The binder covers the N-terminal stretch of a MaoC-like domain-containing protein from asterids, where a short helix leads into a strand and a loop, along with a neighboring patch formed by residues much later in the chain.

Target sequence: MKRSFLNSVYCLKHCSSSTAPNVLKPGYILKQSRIFSMSEITEYSKLTHDYNPLHFDSECARNAGFSDTPIPGLVVASLFPRIIASHFPGAIYVKQTLEFRTPVLVGDRITGEVEANNIRQLKDKFMVKFTTTCLKDGGSVVISGDATAILPSLAVKED

Starting binder sequence: SAQAYLQRDGVAILASARKENGRYVFRAIVNDPDGDVWTFLTVQPADEDGDEEDEEKRLREVAQEFLDFVVDYFRDIIAAQ

A model of the two together, with the target as the first chain:
Amino acid sequence: MKRSFLNSVYCLKHCSSSTAPNVLKPGYILKQSRIFSMSEITEYSKLTHDYNPLHFDSECARNAGFSDTPIPGLVVASLFPRIIASHFPGAIYVKQTLEFRTPVLVGDRITGEVEANNIRQLKDKFMVKFTTTCLKDGGSVVISGDATAILPSLAVKED
Amino acid sequence: SAQAYLQRDGVAILASARKENGRYVFRAIVNDPDGDVWTFLTVQPADEDGDEEDEEKRLREVAQEFLDFVVDYFRDIIAAQ
Repeated sequence: MKRSFLNSVYCLKHCSSSTAPNVLKPGYILKQSRIFSMSEITEYSKLTHDYNPLHFDSECARNAGFSDTPIPGLVVASLFPRIIASHFPGAIYVKQTLEFRTPVLVGDRITGEVEANNIRQLKDKFMVKFTTTCLKDGGSVVISGDATAILPSLAVKED
Repeated sequence: SAQAYLQRDGVAILASARKENGRYVFRAIVNDPDGDVWTFLTVQPADEDGDEEDEEKRLREVAQEFLDFVVDYFRDIIAAQ
């Protein structure tokens, strides 16, 4: 038995989405930027017990061929789950691939981008594949990779 | 609640239905080809009560029906332009 919706539906087109959440689709890009500080490296090491001197000792970094102590790649990559979870609360992160292409130094402004490529509905949830990219100011790619997450909704939560 | 989704020709539609106090509350969000957002809202009397499993199935069915309505609404509007 098919319902009739004629003459009973309110429809509004928003020129600005400040009050209405958008809906995810292939090609939709979500971005966040940050500048990384030395304190974040210190907190990462405390949390993970990863005290690799590459990130703390200029001589170690120089001997390894870096111009200065690099930020741990996984600290930079943490932008990806931050972006996804902030826009899709309750997201279940299933898979992540990462290639660390260029070093990131303290003071670098890094923009994380996640782009939806494929969306599949699984009953009451959505499996979404993203291209995940970190870029340095000037456009060079720092991190490339892909993520898969299960989202409870495709409505994009703002901020 | 139940959700239904379709993406086609640059249009993405997320329709939802929930049952509240003997009524279905329908909502849809559309991301159109220009990146603009549309919202659709209506409330209708719910079907008679069944057991919980039947009600979940019915809710998914009515969410799909609302999605189908929004698809038709959008195709007619876009085609006319």

The binder has four strands and a helix. Its fourth strand pairs with target Y10, L12 and H14, its first three strands meet the target loop around N22 and K25, and its helix lies against target F5. All structures and binding outcomes here are computed, and none is measured. Each variant is made from the template, the best design so far, and compared with it.

## Variant 1

V37E+D47E+F69M leaves predicted affinity about the same, so the starting design remains the template. On the fourth strand, E37 keeps the backbone hydrogen bond to target H14 but stops packing against it. Loop residue E47 loses the salt bridge to target R3, and helix residue M69 retains target F5 but not V9. These contacts may be dispensable, or offset by new ones elsewhere.

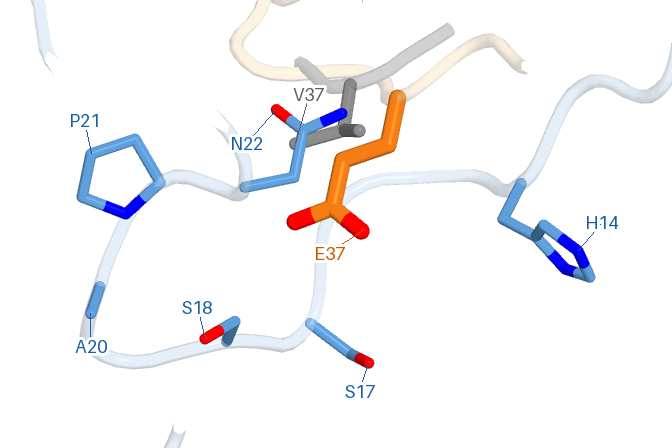
V37E near target H14 and N22, with the old side chain gray, the new one orange and target residues blue. Here and below, any dashes link polar atoms that lie close in one sampled model; the text follows the consensus of the predictions, so the two can differ.

## Variant 2

Q3F+R60K is predicted to impair binding severely and is discarded. The model cannot place this binder reliably. In the template, first-strand Q3 hydrogen-bonds to target S153 and the P152 backbone, while helix residue R60 only grazes target D124. Phenylalanine cannot make those side-chain bonds, which is the likelier cause.

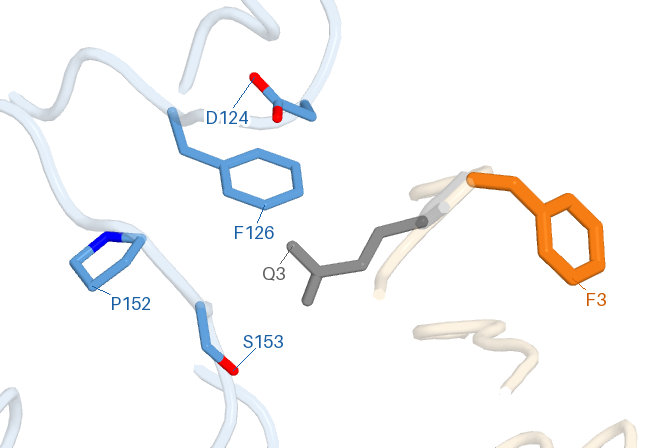
Q3F beside target F126, P152 and S153.

## Variant 3

With Y5V+V37A, predicted affinity falls sharply, and the template stands. No dependable complex emerges. First-strand Y5 normally packs against target V23, I119, F126 and L154 and hydrogen-bonds to the L24 backbone. Valine probably leaves this hydrophobic patch underfilled, while A37 offers less surface to target H14.

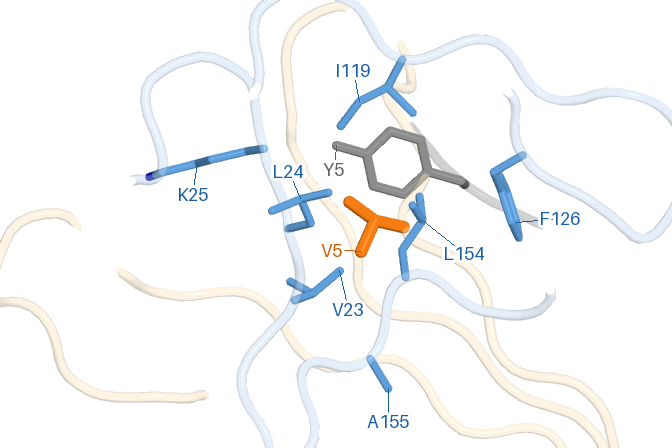
Y5V laid onto the template's pose, among target V23, I119, F126 and L154.

## Variant 4

The calculation strongly disfavors A12M+F26Y+N31Q+E65K, which is dropped. Its placement is uncertain, so only the old contacts offer clues. Binder A12 rests on target K25, and N31 hydrogen-bonds to target N22, V23 and K25, so longer side chains may crowd this loop. F26Y and E65K also alter the surroundings of target R3 and F5.

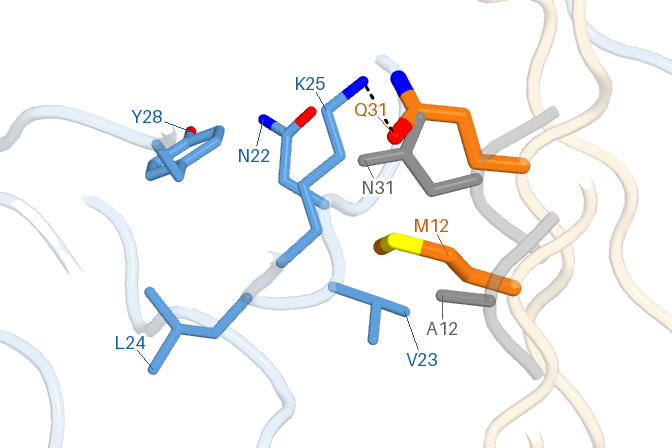
N31Q and A12M beside target N22, V23 and K25.

## Variant 5

Y5Q+Y24F is far less likely to bind, by the model, and is set aside without a convincing pose. Third-strand Y24, which packs on target R3, loses only a hydroxyl. Position 5 loses its whole ring, again suggesting that the patch around target F126 needs a large aromatic partner.

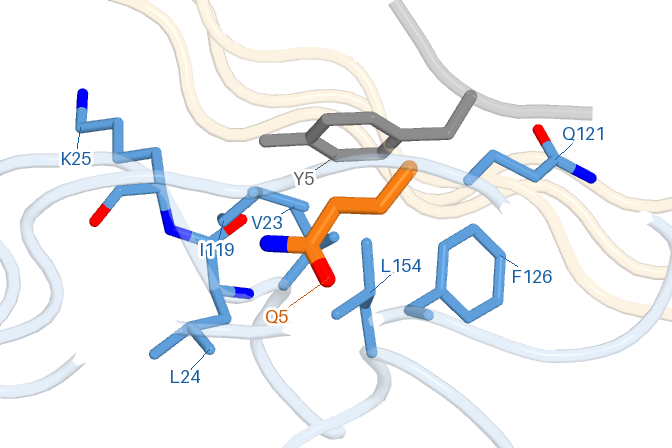
Y5Q laid onto the template's pose, near target V23, L24 and F126.

## Variant 6

Predicted affinity falls with Q3T+V37N+L41A+D47E, and the template is unchanged. T3 bonds to target Q121 but gives up F126, P152 and S153. N37 gains a hydrogen bond to target N22 as binder N31 loses its own, so the two may compete. A41 and E47 preserve the earlier contacts with target Y10 and R3.

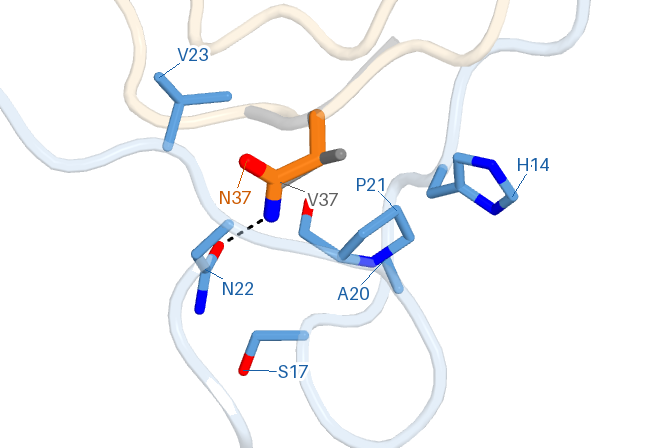
V37N beside target H14, A20, P21 and N22.

## Variant 7

V37I+Q44L+E56Q+F66Y is predicted to improve binding and becomes the template. The larger I37 reaches target A20 as well as H14 and N22. On the same strand, L44 gives up hydrogen bonds to target R3 and S4 and packs on R3 and F5. In the helix, Y66 stays on target F5, Q56 hydrogen-bonds to target D124, and R60 gains a salt bridge there. Removing the negative charge at position 56 plausibly eases the approach to D124, although no mutation is tested alone.

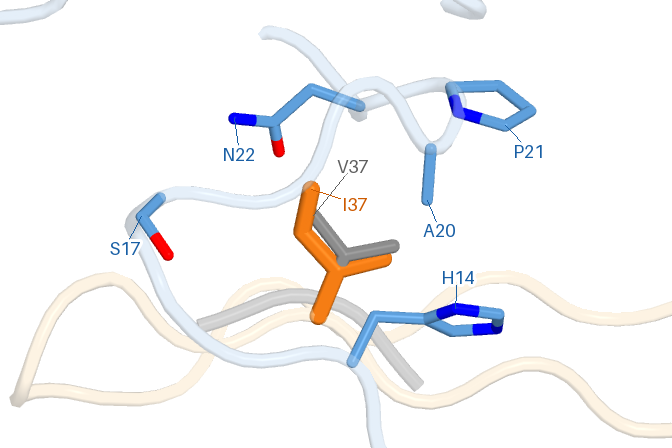
V37I beside target H14, A20 and N22.

## Variant 8

I29T+R58A is predicted to impair binding and is not kept. Third-strand I29 packs on target P21, N22 and V23, whereas the smaller, polar T29 reaches only V23. Helix position 58 contributes little contact in either form. Poorer coverage of the loop may be responsible, together with binder L44 slipping off target R3 and F5.

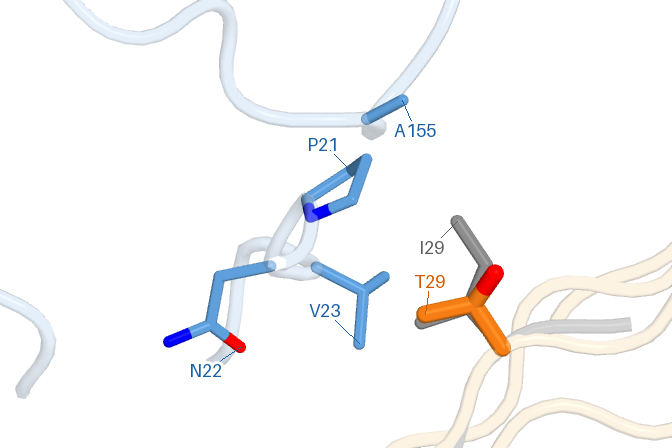
I29T beside target P21, N22 and V23.

## Variant 9

With N21G+E65I+D76A, predicted affinity rises, and all three mutations enter the template. In the helix, E65 had a salt bridge to target R3 and packed on F5; I65 packs on target M1 and F5. Binder D47 also loses its salt bridge to R3, suggesting that nonpolar contact can replace charge pairing here. G21 and A76, like their predecessors, make no lasting target contact but could act indirectly.

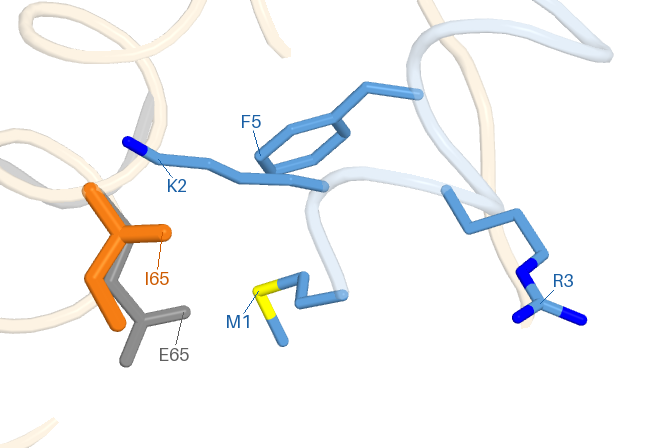
E65I beside target M1, R3 and F5.

## Variant 10

The calculation favors P33V+Y73L, making it the new template. Loop position 33 only brushes target K25, before and after. In the helix, Y73 touched target L6, V9 and C11, while L73 retains just V9, which binder F40 now also contacts. These changes do not readily explain the gain.

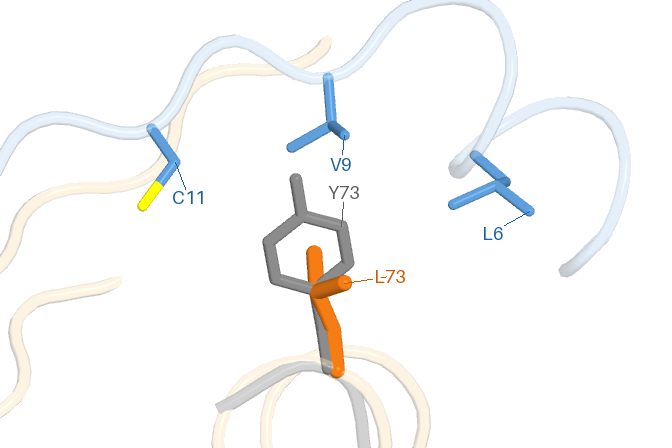
Y73L near target L6, V9 and C11.

## Variant 11

L14V+I37V+L44A+I65E is predicted to impair binding greatly and is discarded. Second-strand V14 loses target L154 and A155, V37 loses target A20, and A44 loses target S4 and F5. E65 gives up target M1 and hardly meets F5. Binder D47 regains its salt bridge to target R3, apparently too little to repay so much lost packing.

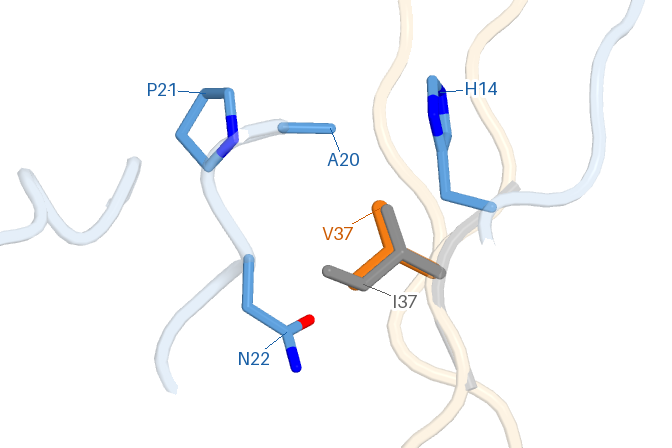
I37V near target H14, A20 and N22.

## Variant 12

By the model, L41M+Y66T is much less likely to bind, so the template stays. M41 preserves the backbone bond to target Y10. The short T66, however, loses the contact Y66 made with target F5, and neighboring binder I65 loses F5 too. Uncovering this aromatic ring is a plausible cause.

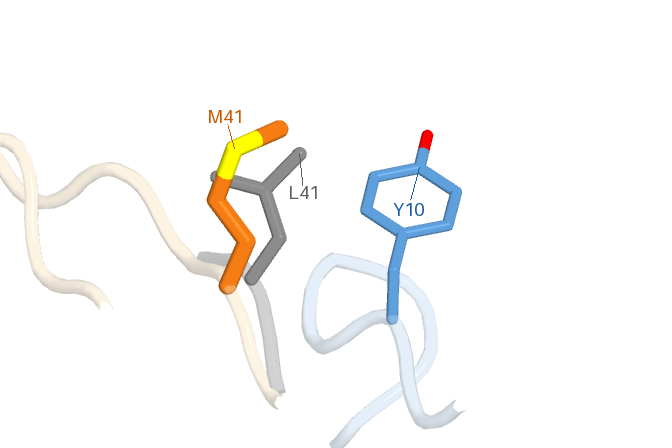
L41M opposite target Y10.

## Variant 13

I37A+L41T lowers predicted affinity and is not adopted. Both fourth-strand positions keep their backbone bonds, but A37 trades target A20 and N22 for P21. Binder R60 also comes close to the like-charged target K123. Altered packing or repulsion could contribute, and strand pairing alone does not seem to preserve the fit.

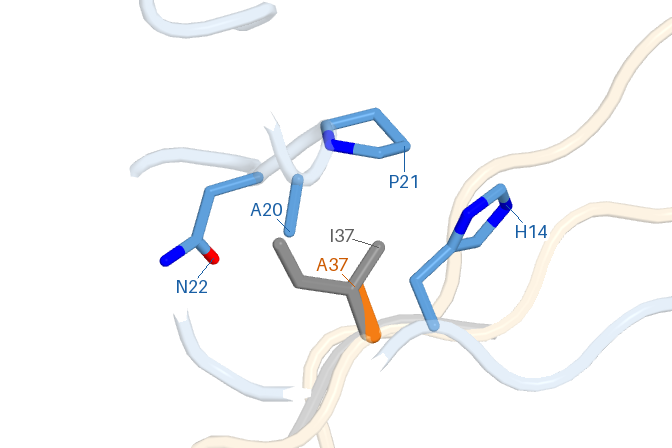
I37A near target H14, A20, P21 and N22.

## Variant 14

Predicted affinity drops steeply with N31Q+T42S, which is rejected. Q31 still hydrogen-bonds to target N22 and K25 but loses the V23 backbone, and binder D32 loses its bond to K25. On the fourth strand, S42 lacks threonine's methyl group and only skims target F5 and S8. Both sites appear sensitive to a single carbon.

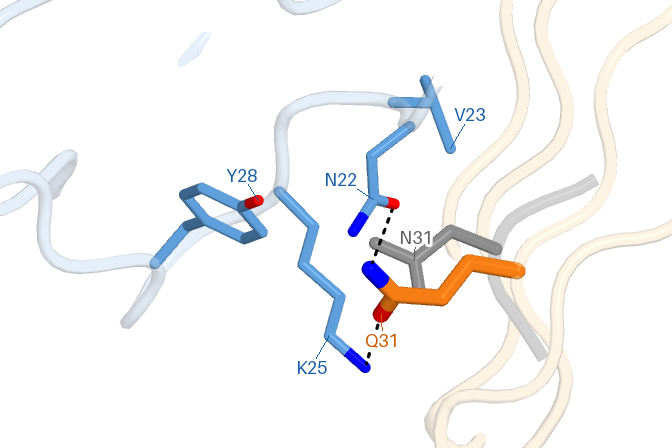
N31Q beside target N22, V23 and K25.

## Variant 15

W38D+L41W+F69W+L73I is strongly disfavored by the calculation and is not retained. No reliable arrangement is found. D38 removes a ring that packed on target C11 and K13, while W69 adds bulk where F69 fitted against target K2, F5, L6 and V9. Either could be disruptive, as could the mutations opposite target Y10 and V9.

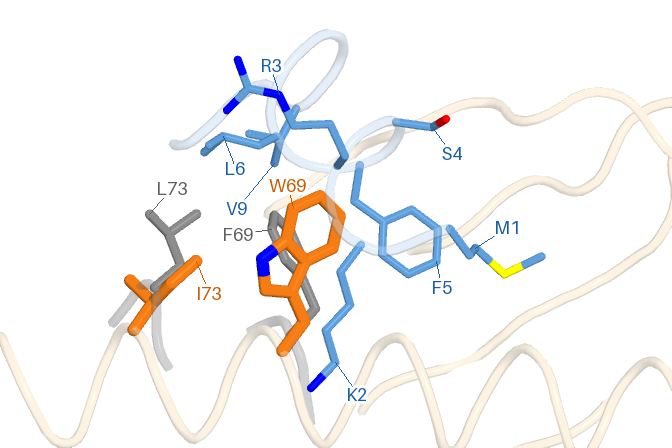
F69W and L73I laid onto the template's pose, near target F5, L6 and V9.

## Variant 16

Q3D+V33A+I37K is predicted to impair binding severely, leaving the template in place. The model again settles on no trustworthy complex. The shorter, charged D3 may fail to reproduce the bonds to target P152 and S153, and K37 puts a charge where isoleucine packed on target H14 and A20. Position 33 had little contact to lose.

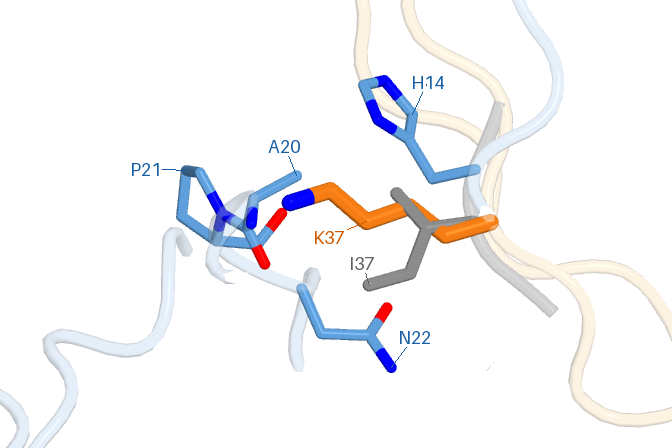
I37K laid onto the template's pose, near target H14, A20 and N22.

## What this target wants

The best design is variant 10, carrying N21G+P33V+V37I+Q44L+E56Q+E65I+F66Y+Y73L+D76A. Its interface is modelled with confidence, and it is predicted to bind far better than the starting design.

Final binder sequence: SAQAYLQRDGVAILASARKEGGRYVFRAIVNDVDGDIWTFLTVLPADEDGDEEDEQKRLREVAQIYLDFVVDLFRAIIAAQ

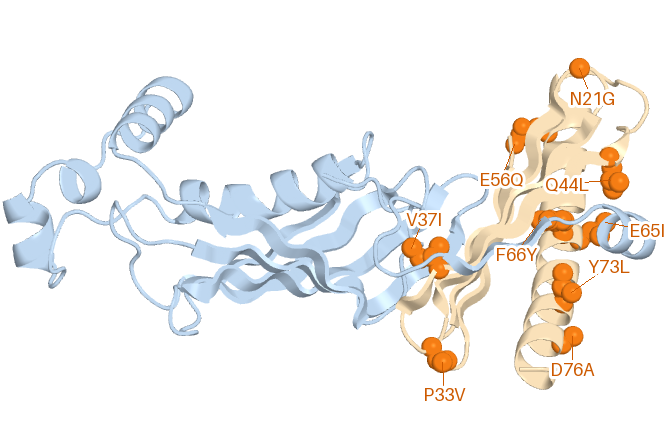
The final complex, with the target pale blue, the binder pale orange and side chains that differ from the start as orange spheres.

Because the mutations come in groups, preferences at single positions are inferences. The predictions favor keeping binder Q3 for hydrogen bonds to target P152 and S153, aromatic Y5 and aliphatic L14 for the patch around target V23 and L154, and I29 and the short amide N31 against the target loop. Along the fourth strand, they favor backbone pairing through positions 37, 39 and 41, with isoleucine at 37, tryptophan at 38, leucine at 41 and threonine at 42.

Around target F5, the calculations favor a nonpolar cover of binder L44, I65, Y66 and F69, with L73 against target V9. Binder Q56 and R60 supply polar partners for target D124, whereas salt bridges to target R3 appear expendable. The predictions argue against shrinking the main packing residues, lengthening N31, or replacing Q3 or Y5.